The target is the outer membrane lipoprotein carrier protein LolA from an unclassified Bdellovibrio.

Target sequence: MFKQISALILSLGLSANVFAADKINANLKKVSQKYRAAKVVEMNIEKTVKSDLTGKLDKFTGTVAIANEKFRIDTKTPDEALLLFDGTTLWNVQYPPKEFGGPAQVAKGKPDKKTRALMLAATLLGGDIQKTFKVTNEKKDGDIVTLSVASKDDLPVKNIQMVLDMKKQEIKEISYTDEIPNFVTMKFSDVKLKDSIKKNLFKYEIPKDAQVTNL

Starting minibinder sequence: MTEDELYSLMQELFKFLRDKLPPKVAKRYENFFYRQFKKYPNNPEKLFAMLERFLRYFMRVFDFDFF

In silico complex, binder last:
Amino acid sequence: MFKQISALILSLGLSANVFAADKINANLKKVSQKYRAAKVVEMNIEKTVKSDLTGKLDKFTGTVAIANEKFRIDTKTPDEALLLFDGTTLWNVQYPPKEFGGPAQVAKGKPDKKTRALMLAATLLGGDIQKTFKVTNEKKDGDIVTLSVASKDDLPVKNIQMVLDMKKQEIKEISYTDEIPNFVTMKFSDVKLKDSIKKNLFKYEIPKDAQVTNL
Amino acid sequence: MTEDELYSLMQELFKFLRDKLPPKVAKRYENFFYRQFKKYPNNPEKLFAMLERFLRYFMRVFDFDFF
Repeated sequence: MFKQISALILSLGLSANVFAADKINANLKKVSQKYRAAKVVEMNIEKTVKSDLTGKLDKFTGTVAIANEKFRIDTKTPDEALLLFDGTTLWNVQYPPKEFGGPAQVAKGKPDKKTRALMLAATLLGGDIQKTFKVTNEKKDGDIVTLSVASKDDLPVKNIQMVLDMKKQEIKEISYTDEIPNFVTMKFSDVKLKDSIKKNLFKYEIPKDAQVTNL
Repeated sequence: MTEDELYSLMQELFKFLRDKLPPKVAKRYENFFYRQFKKYPNNPEKLFAMLERFLRYFMRVFDFDFF
């Protein structure tokens, strides 16, 4: 008798969590709508990768631009790279460090199951989040909202979190653990909502000497 | 790590890269590193740092890791 009552109480607790998830979507929806109302959203990105095994910390800086069904992520430091979706083709471009020289390595393909992890940040920043993700928890601390996010699809990452600044209505941070494992944190700053797209912002022209492969 | 161990590591790296890169590109980088081993004799720390940076670059190229 007590085991059956305990199972009922646990079931009611799970139902309450589903209701709380609806509230979390409301805050994410507000920020998402603000970003999607702009022609393009531009920001600075700082990515930190910490190895769980060694404690080694790597830091990368660059810029992000997101428009409807297009995105561009440029790495500036330590080495130059480009991840671009032009609406049709997904481009992953790696430039060799200057001391080595050689051709750019250009991988091209399309959004599919094997490229989902590569597109994770872009999807969470400006994509149709609820199609492929669900919000499983919300924690508020003043104007700062921390969301736990789970993938509906198989994705080689765990413990996805998003930090929202509700005063600014901005996405402040995305973090997760990858399969290696590394703890990955992406911090966003200097968010600009623009009414026009700079010419060729979402276009990539392959250099003549580039090495081209498929994603 | 000793200089001999680093030279062996470089050779194993290029055994892998020859299967993944056009022969001309693979040879360009191979020749670059042979020159560094000649240029910096008895400096395994510098040679390791260059090999590590090069390896991390190609990990991004082949693993589709953006950063």

All the structures and binding effects here are computed rather than measured, so they may be mistaken.

What does Y29L/D65H do to the binder's affinity for LolA? It is predicted to lower it. The binder's Tyr29, in helix 2, rests against LolA's Phe100 and Gly101 and hydrogen bonds to the Gly101 backbone, while its loop residue Asp65 only grazes the target. Leucine has neither the ring nor the hydroxyl, which may explain the drop, but the variant has no reliable pose to check.

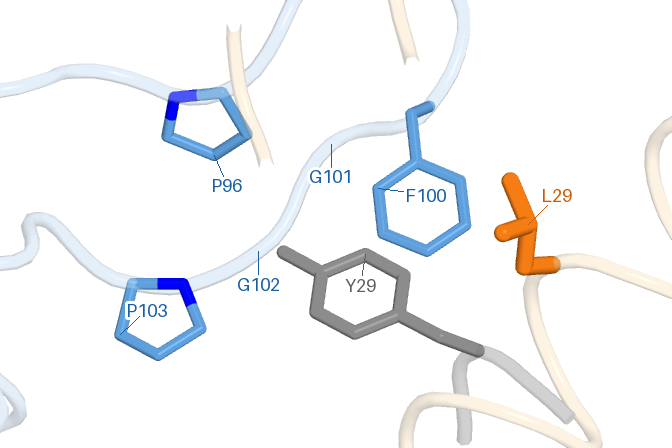
Y29L, with the old side chain in gray, the new one in orange, and LolA's Pro96 and Phe100 through Pro103 in blue. Dashes in these pictures mark polar contacts in a single prediction; the text follows the consensus of the predictions, so the two can differ.

Which direction does the predicted affinity move with E52Q/F66Q? Downward. In the parent sequence, Glu52 in helix 3 forms a salt bridge with LolA's Lys56, and Phe66 in the tail lies against LolA's Ile73, Ala81, Leu82 and Leu83. Glutamine removes a charge at one site and a hydrophobic ring at the other. With the new pose uncertain, neither loss can be singled out.

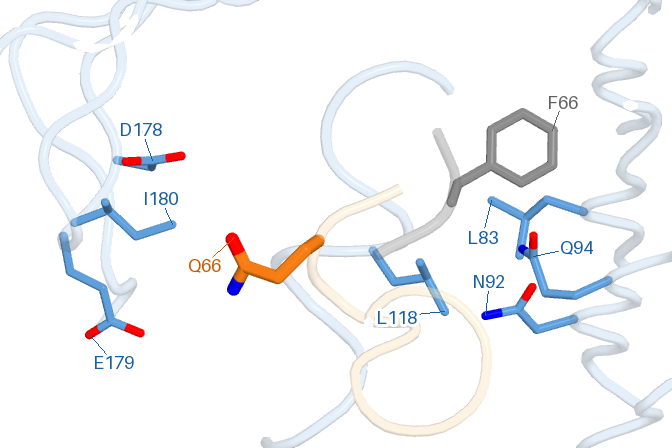
F66Q laid onto the parent pose, near LolA's Leu83, Asn92, Gln94 and Leu118.

Is F32R/E52I better, worse or the same as the parent sequence for binding LolA? Far worse, the prediction says. The binder's Phe32, in helix 2, sits against LolA's Glu99 and Phe100, and arginine puts a flexible, charged chain in place of its ring. Isoleucine at 52 cannot keep the salt bridge. Disturbed aromatic packing is a plausible cause, though this variant cannot be placed with confidence.

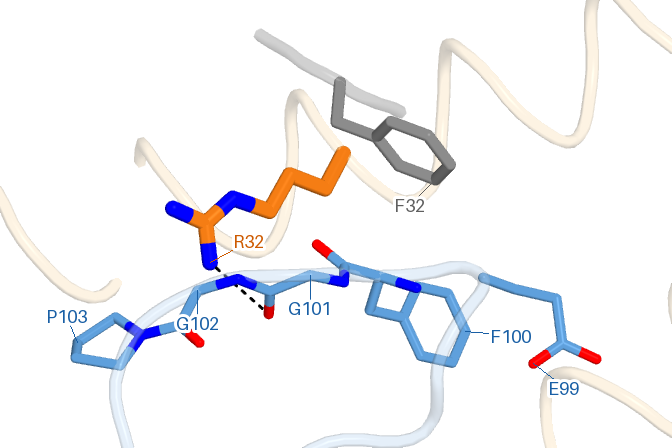
F32R beside LolA's Glu99 through Pro103.

What does F32H/R53M do to the modelled affinity? It lowers it sharply. The binder's Arg53, in helix 3, pairs with LolA's acidic Asp79 and Glu99 and lies along its Pro97 and Phe100. Methionine cannot form those salt bridges, and histidine at 32 is smaller and more polar than phenylalanine. No dependable pose emerges, but both large drops involve binder position 32, suggesting that the surroundings of LolA's Phe100 are sensitive.

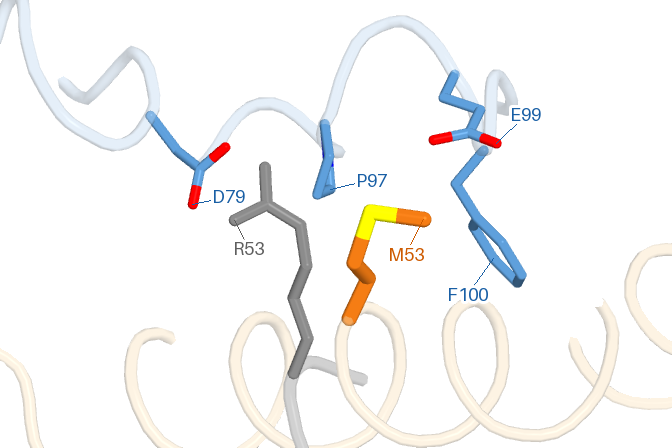
R53M among LolA's Asp79, Pro97, Glu99 and Phe100.

Which way does the computed affinity go with M50Y/F67Q? Down. The binder's Met50, in helix 3, just brushes LolA's Phe100, while its terminal Phe67 contacts a target patch including Ile45, Phe60 and Ile73. A bulky tyrosine might crowd the interface or the binder's own helices, but without a trustworthy pose the cause stays open.

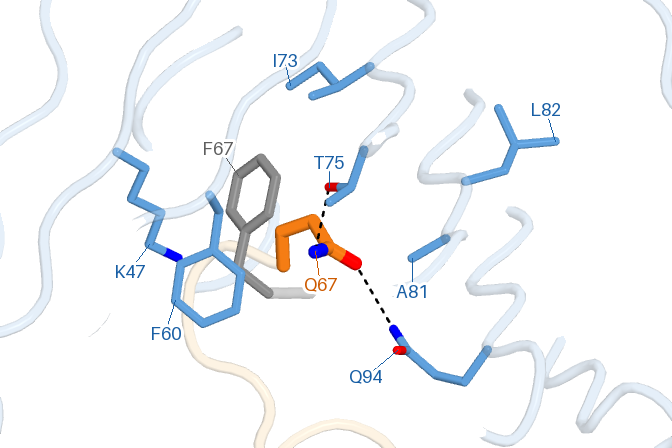
F67Q near LolA's Lys47, Phe60, Ile73 and Thr75.

Does L21S/Y57Q bind better, worse or the same as the parent sequence? It is expected to bind worse. The binder's loop residue Leu21 hardly reaches the target. Its Tyr57, in helix 3, lies across LolA's Gln94 through Pro97 and hydrogen bonds to the Gln94 backbone. Aromatic rings pack well on proline, so losing this one is a reasonable suspect, although the new pose is unresolved and L21S may contribute.

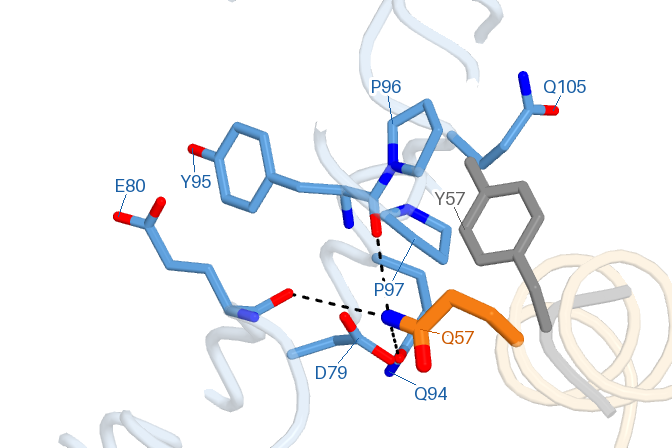
Y57Q beside LolA's Asp79, Gln94 through Pro97, and Gln105.

What does F66G/F67K do to the affinity? Nothing meaningful; the predicted affinity holds steady. Both tail phenylalanines leave their largely hydrophobic patches on LolA, and neither replacement finds a lasting contact. The tail's packing therefore looks dispensable, which cautions against blaming the earlier drops on F66Q or F67Q alone. The parent sequence stays unchanged.

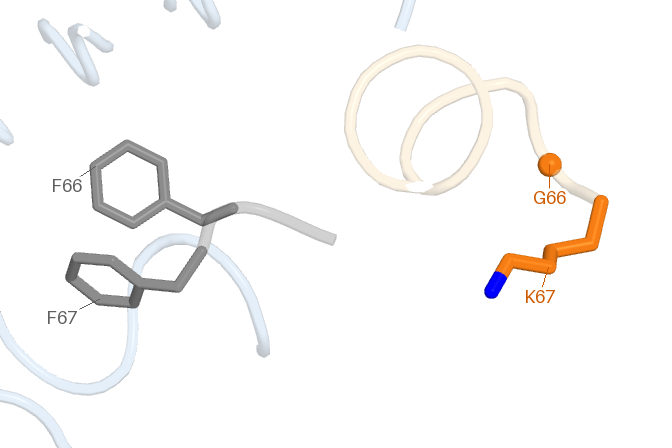
F66G/F67K with the old binder laid onto the new pose and no LolA residue near enough to draw.

Which direction does the modelled affinity move with R56E/F67L? It stays about where it is. The binder's Arg56, in helix 3, bridges to LolA's Asp58 but sits near the like charge of its Lys56. Glutamate pairs with that lysine instead, while leucine at 67 keeps only the contact with LolA's Phe60. Swapping salt bridges may be an even trade, or the substitutions may offset each other. Neither is kept.

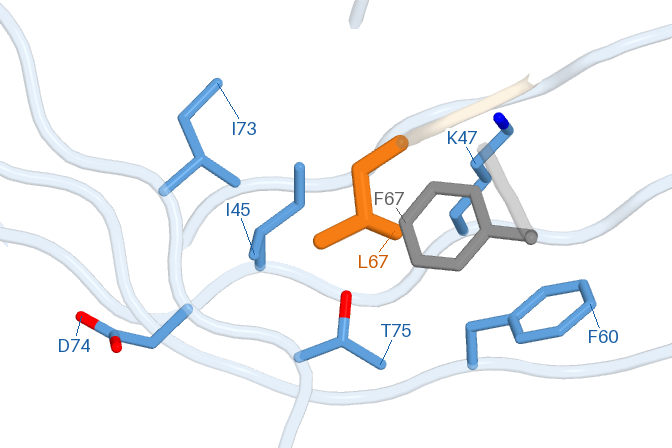
F67L with the old binder laid onto the new pose, near LolA's Ile45, Lys47, Phe60 and Ile73.

Is Y57W/F64E better, worse or the same for binding LolA? Better by prediction, and it becomes the parent sequence. The binder's Trp57 still covers LolA's Tyr95, Pro96 and Pro97, reaches Asp79 and Gln105, and hydrogen bonds to the backbone of Tyr95 in place of Gln94. Its tail residue Phe64 leans on LolA's Ala107 and Leu215, whereas Glu64 has no stable partner.

The pose also shifts, parting the binder's Phe32, Glu52 and Phe66 from LolA's Glu99, Lys56 and Ile73, respectively. The broader indole ring plausibly outweighs these losses, but neither substitution is tested alone.

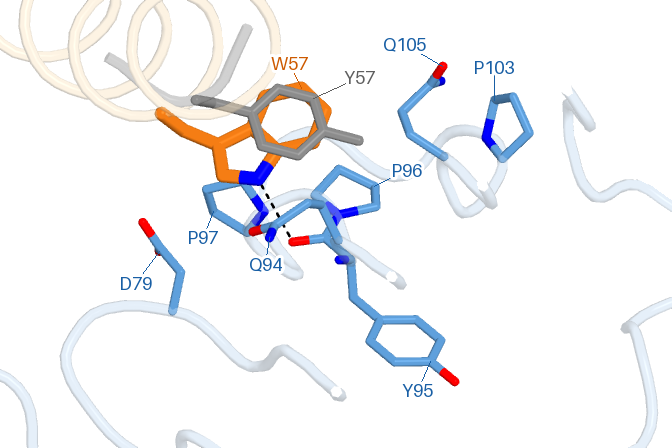
Y57W with LolA's Asp79, Gln94 through Pro97, Pro103 and Gln105.

What does R28Y/F67R do to the predicted affinity? It raises it, and both substitutions carry forward. The binder's Arg28, in helix 2, lies over LolA's Gly101 and Gly102 and hydrogen bonds to the Phe100 backbone. Tyrosine keeps all this and adds a bond to the Gly102 backbone. Glycines leave the main chain exposed, which may suit a flat ring with a polar tip. Binder position 67 goes from no persistent contact to skimming LolA's Leu118, Asp178 and Ile180, so it could share the credit.

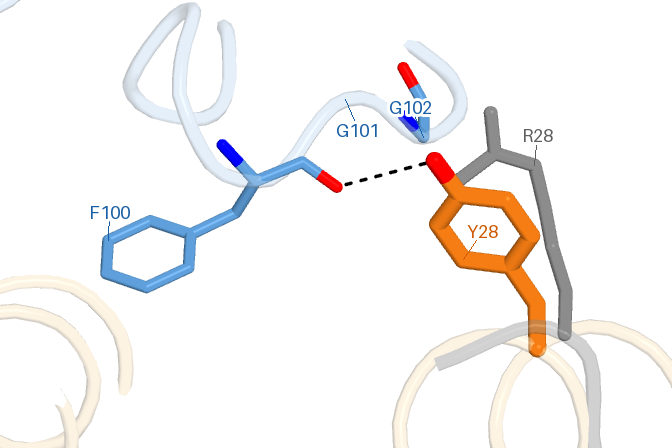
R28Y against LolA's Phe100, Gly101 and Gly102.

Which way does the computed affinity move with P22S? Upward, so Ser22 joins the parent sequence. In the loop after the binder's helix 1, Pro22 simply rests on LolA's Gln211. Serine hydrogen bonds to that residue through its backbone, and the binder's Lys20 now does too. Removing proline frees a backbone NH and relaxes the loop, which probably allows these bonds.

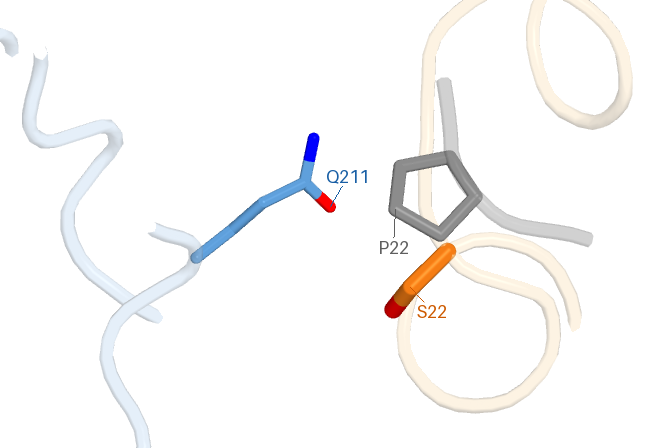
P22S next to LolA's Gln211.

Is V61Y better, worse or the same as the parent sequence? Its predicted binding is worse. The binder's Val61, in helix 3, tucks against LolA's Gln94 and Gln105, and tyrosine retains only Gln94. Elsewhere, the binder's Tyr29 loses LolA's Gly102, though its Arg53 gains a salt bridge to LolA's Glu99. The site seems to suit a compact side chain.

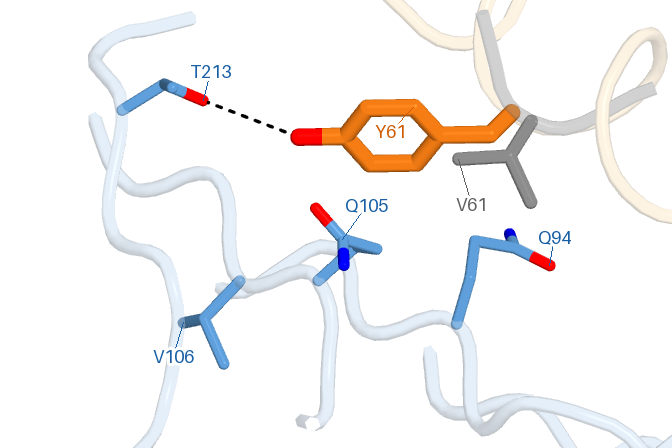
V61Y near LolA's Gln94, Gln105, Val106 and Thr213.

What does L21M/D65F do to the modelled affinity? It leaves it about level, and the variant is set aside. Methionine keeps the binder's Leu21 contact with LolA's Gln211 and adds Gln105. Where Asp65 only skims LolA's Leu118, phenylalanine spreads over target residues including Asn92, Gln94 and Ala107. The binder's Glu64 also gains a hydrogen bond to Asn92, while its Tyr29 loses LolA's Gly102. The contacts do not explain why the extra packing brings no gain.

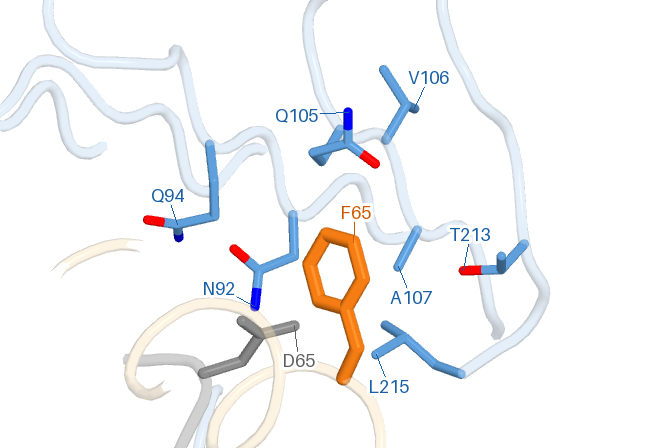
D65F with the old binder laid onto the new pose, near LolA's Asn92, Gln94 and Gln105 through Ala107.

Which direction does the expected affinity take with V61Y/D65F? Downward. Tyrosine at 61 again gives up valine's contact with LolA's Gln105, this time adding Ala107 and a hydrogen bond to Thr213. The binder's Phe65 settles on LolA's Asn92, Ala107, Leu118 and Leu215, and its Trp57 picks up LolA's Gln94, but its Lys20 loses the backbone bond to Gln211. Since V61Y also fares worse alone, it is the likelier cause.

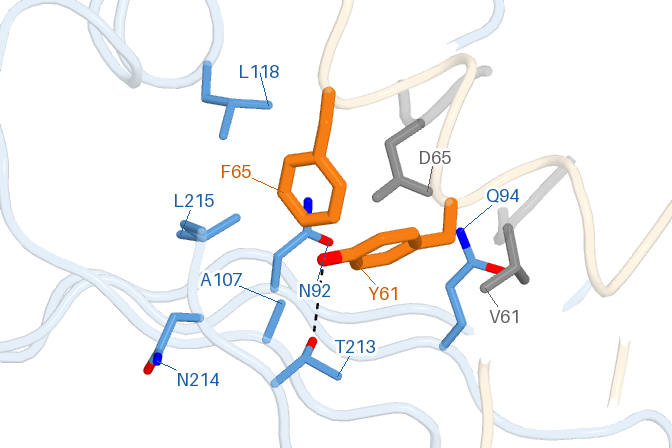
V61Y/D65F among LolA's Asn92, Gln94, Ala107, Leu118, Thr213 and Leu215.

Is L21P better, worse or the same for binding LolA? Worse, as modelled. Proline touches LolA's Gln211 as leucine does, but the binder's Lys20 and Ser22 both lose their backbone hydrogen bonds to it. A new side-chain bond from Ser22 apparently does not compensate. Proline's rigid ring probably holds the loop in a less suitable shape.

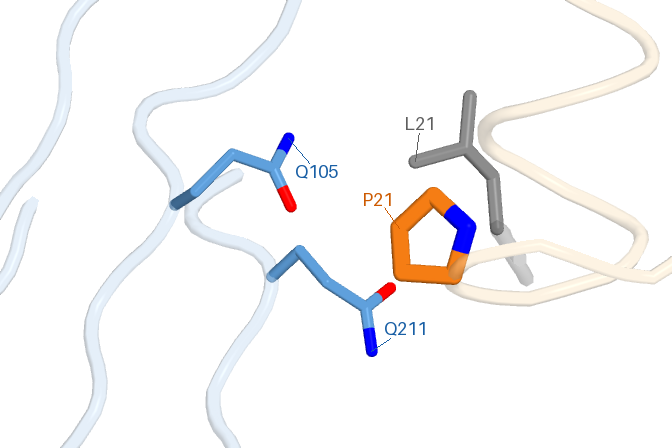
L21P beside LolA's Gln105 and Gln211.

The best design overall carries P22S/R28Y/Y57W/F64E/F67R. It is predicted to bind far better than the starting design, with a confidently modelled interface.

Final sequence: MTEDELYSLMQELFKFLRDKLSPKVAKYYENFFYRQFKKYPNNPEKLFAMLERFLRWFMRVFDEDFR

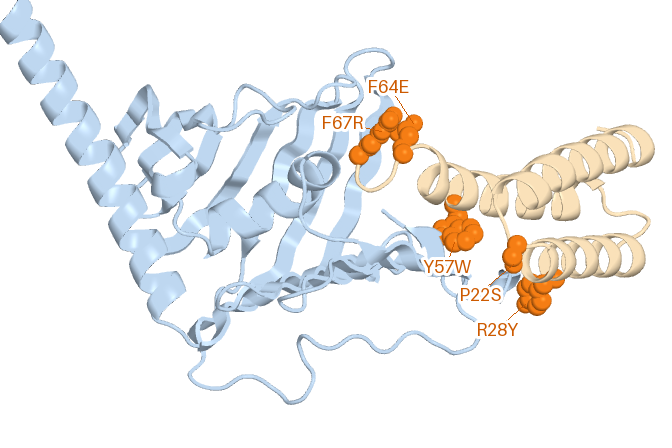
The final complex, with LolA in pale blue, the binder in pale orange and the P22S/R28Y/Y57W/F64E/F67R side chains as orange spheres.

The predictions favor a binder that wraps LolA's Tyr95 to Pro103 stretch in aromatic side chains. The binder's Tyr29, Phe32, Phe33 and Phe54 gather around the target's Phe100, while tyrosines at 28 and 29 hydrogen bond to the exposed backbone there. A broad ring at binder position 57, best seen as tryptophan alongside F64E, covers the target's Pro96 and Pro97. Arginines at 53 and 60 pair with LolA's Asp79, a compact valine at 61 fits against its Gln94 and Gln105, and a proline-free stretch at 20 to 22 offers backbone bonds to its Gln211.

The predictions disfavor tyrosine at binder position 61 and proline at 21 or 22. On the less direct evidence of paired substitutions, they also discourage replacing the rings at 29, 32 and 57 with smaller or more polar groups, or removing the charge at 53. Hydrophobic packing by the binder's tail, however extensive it looks, brings no clear predicted benefit.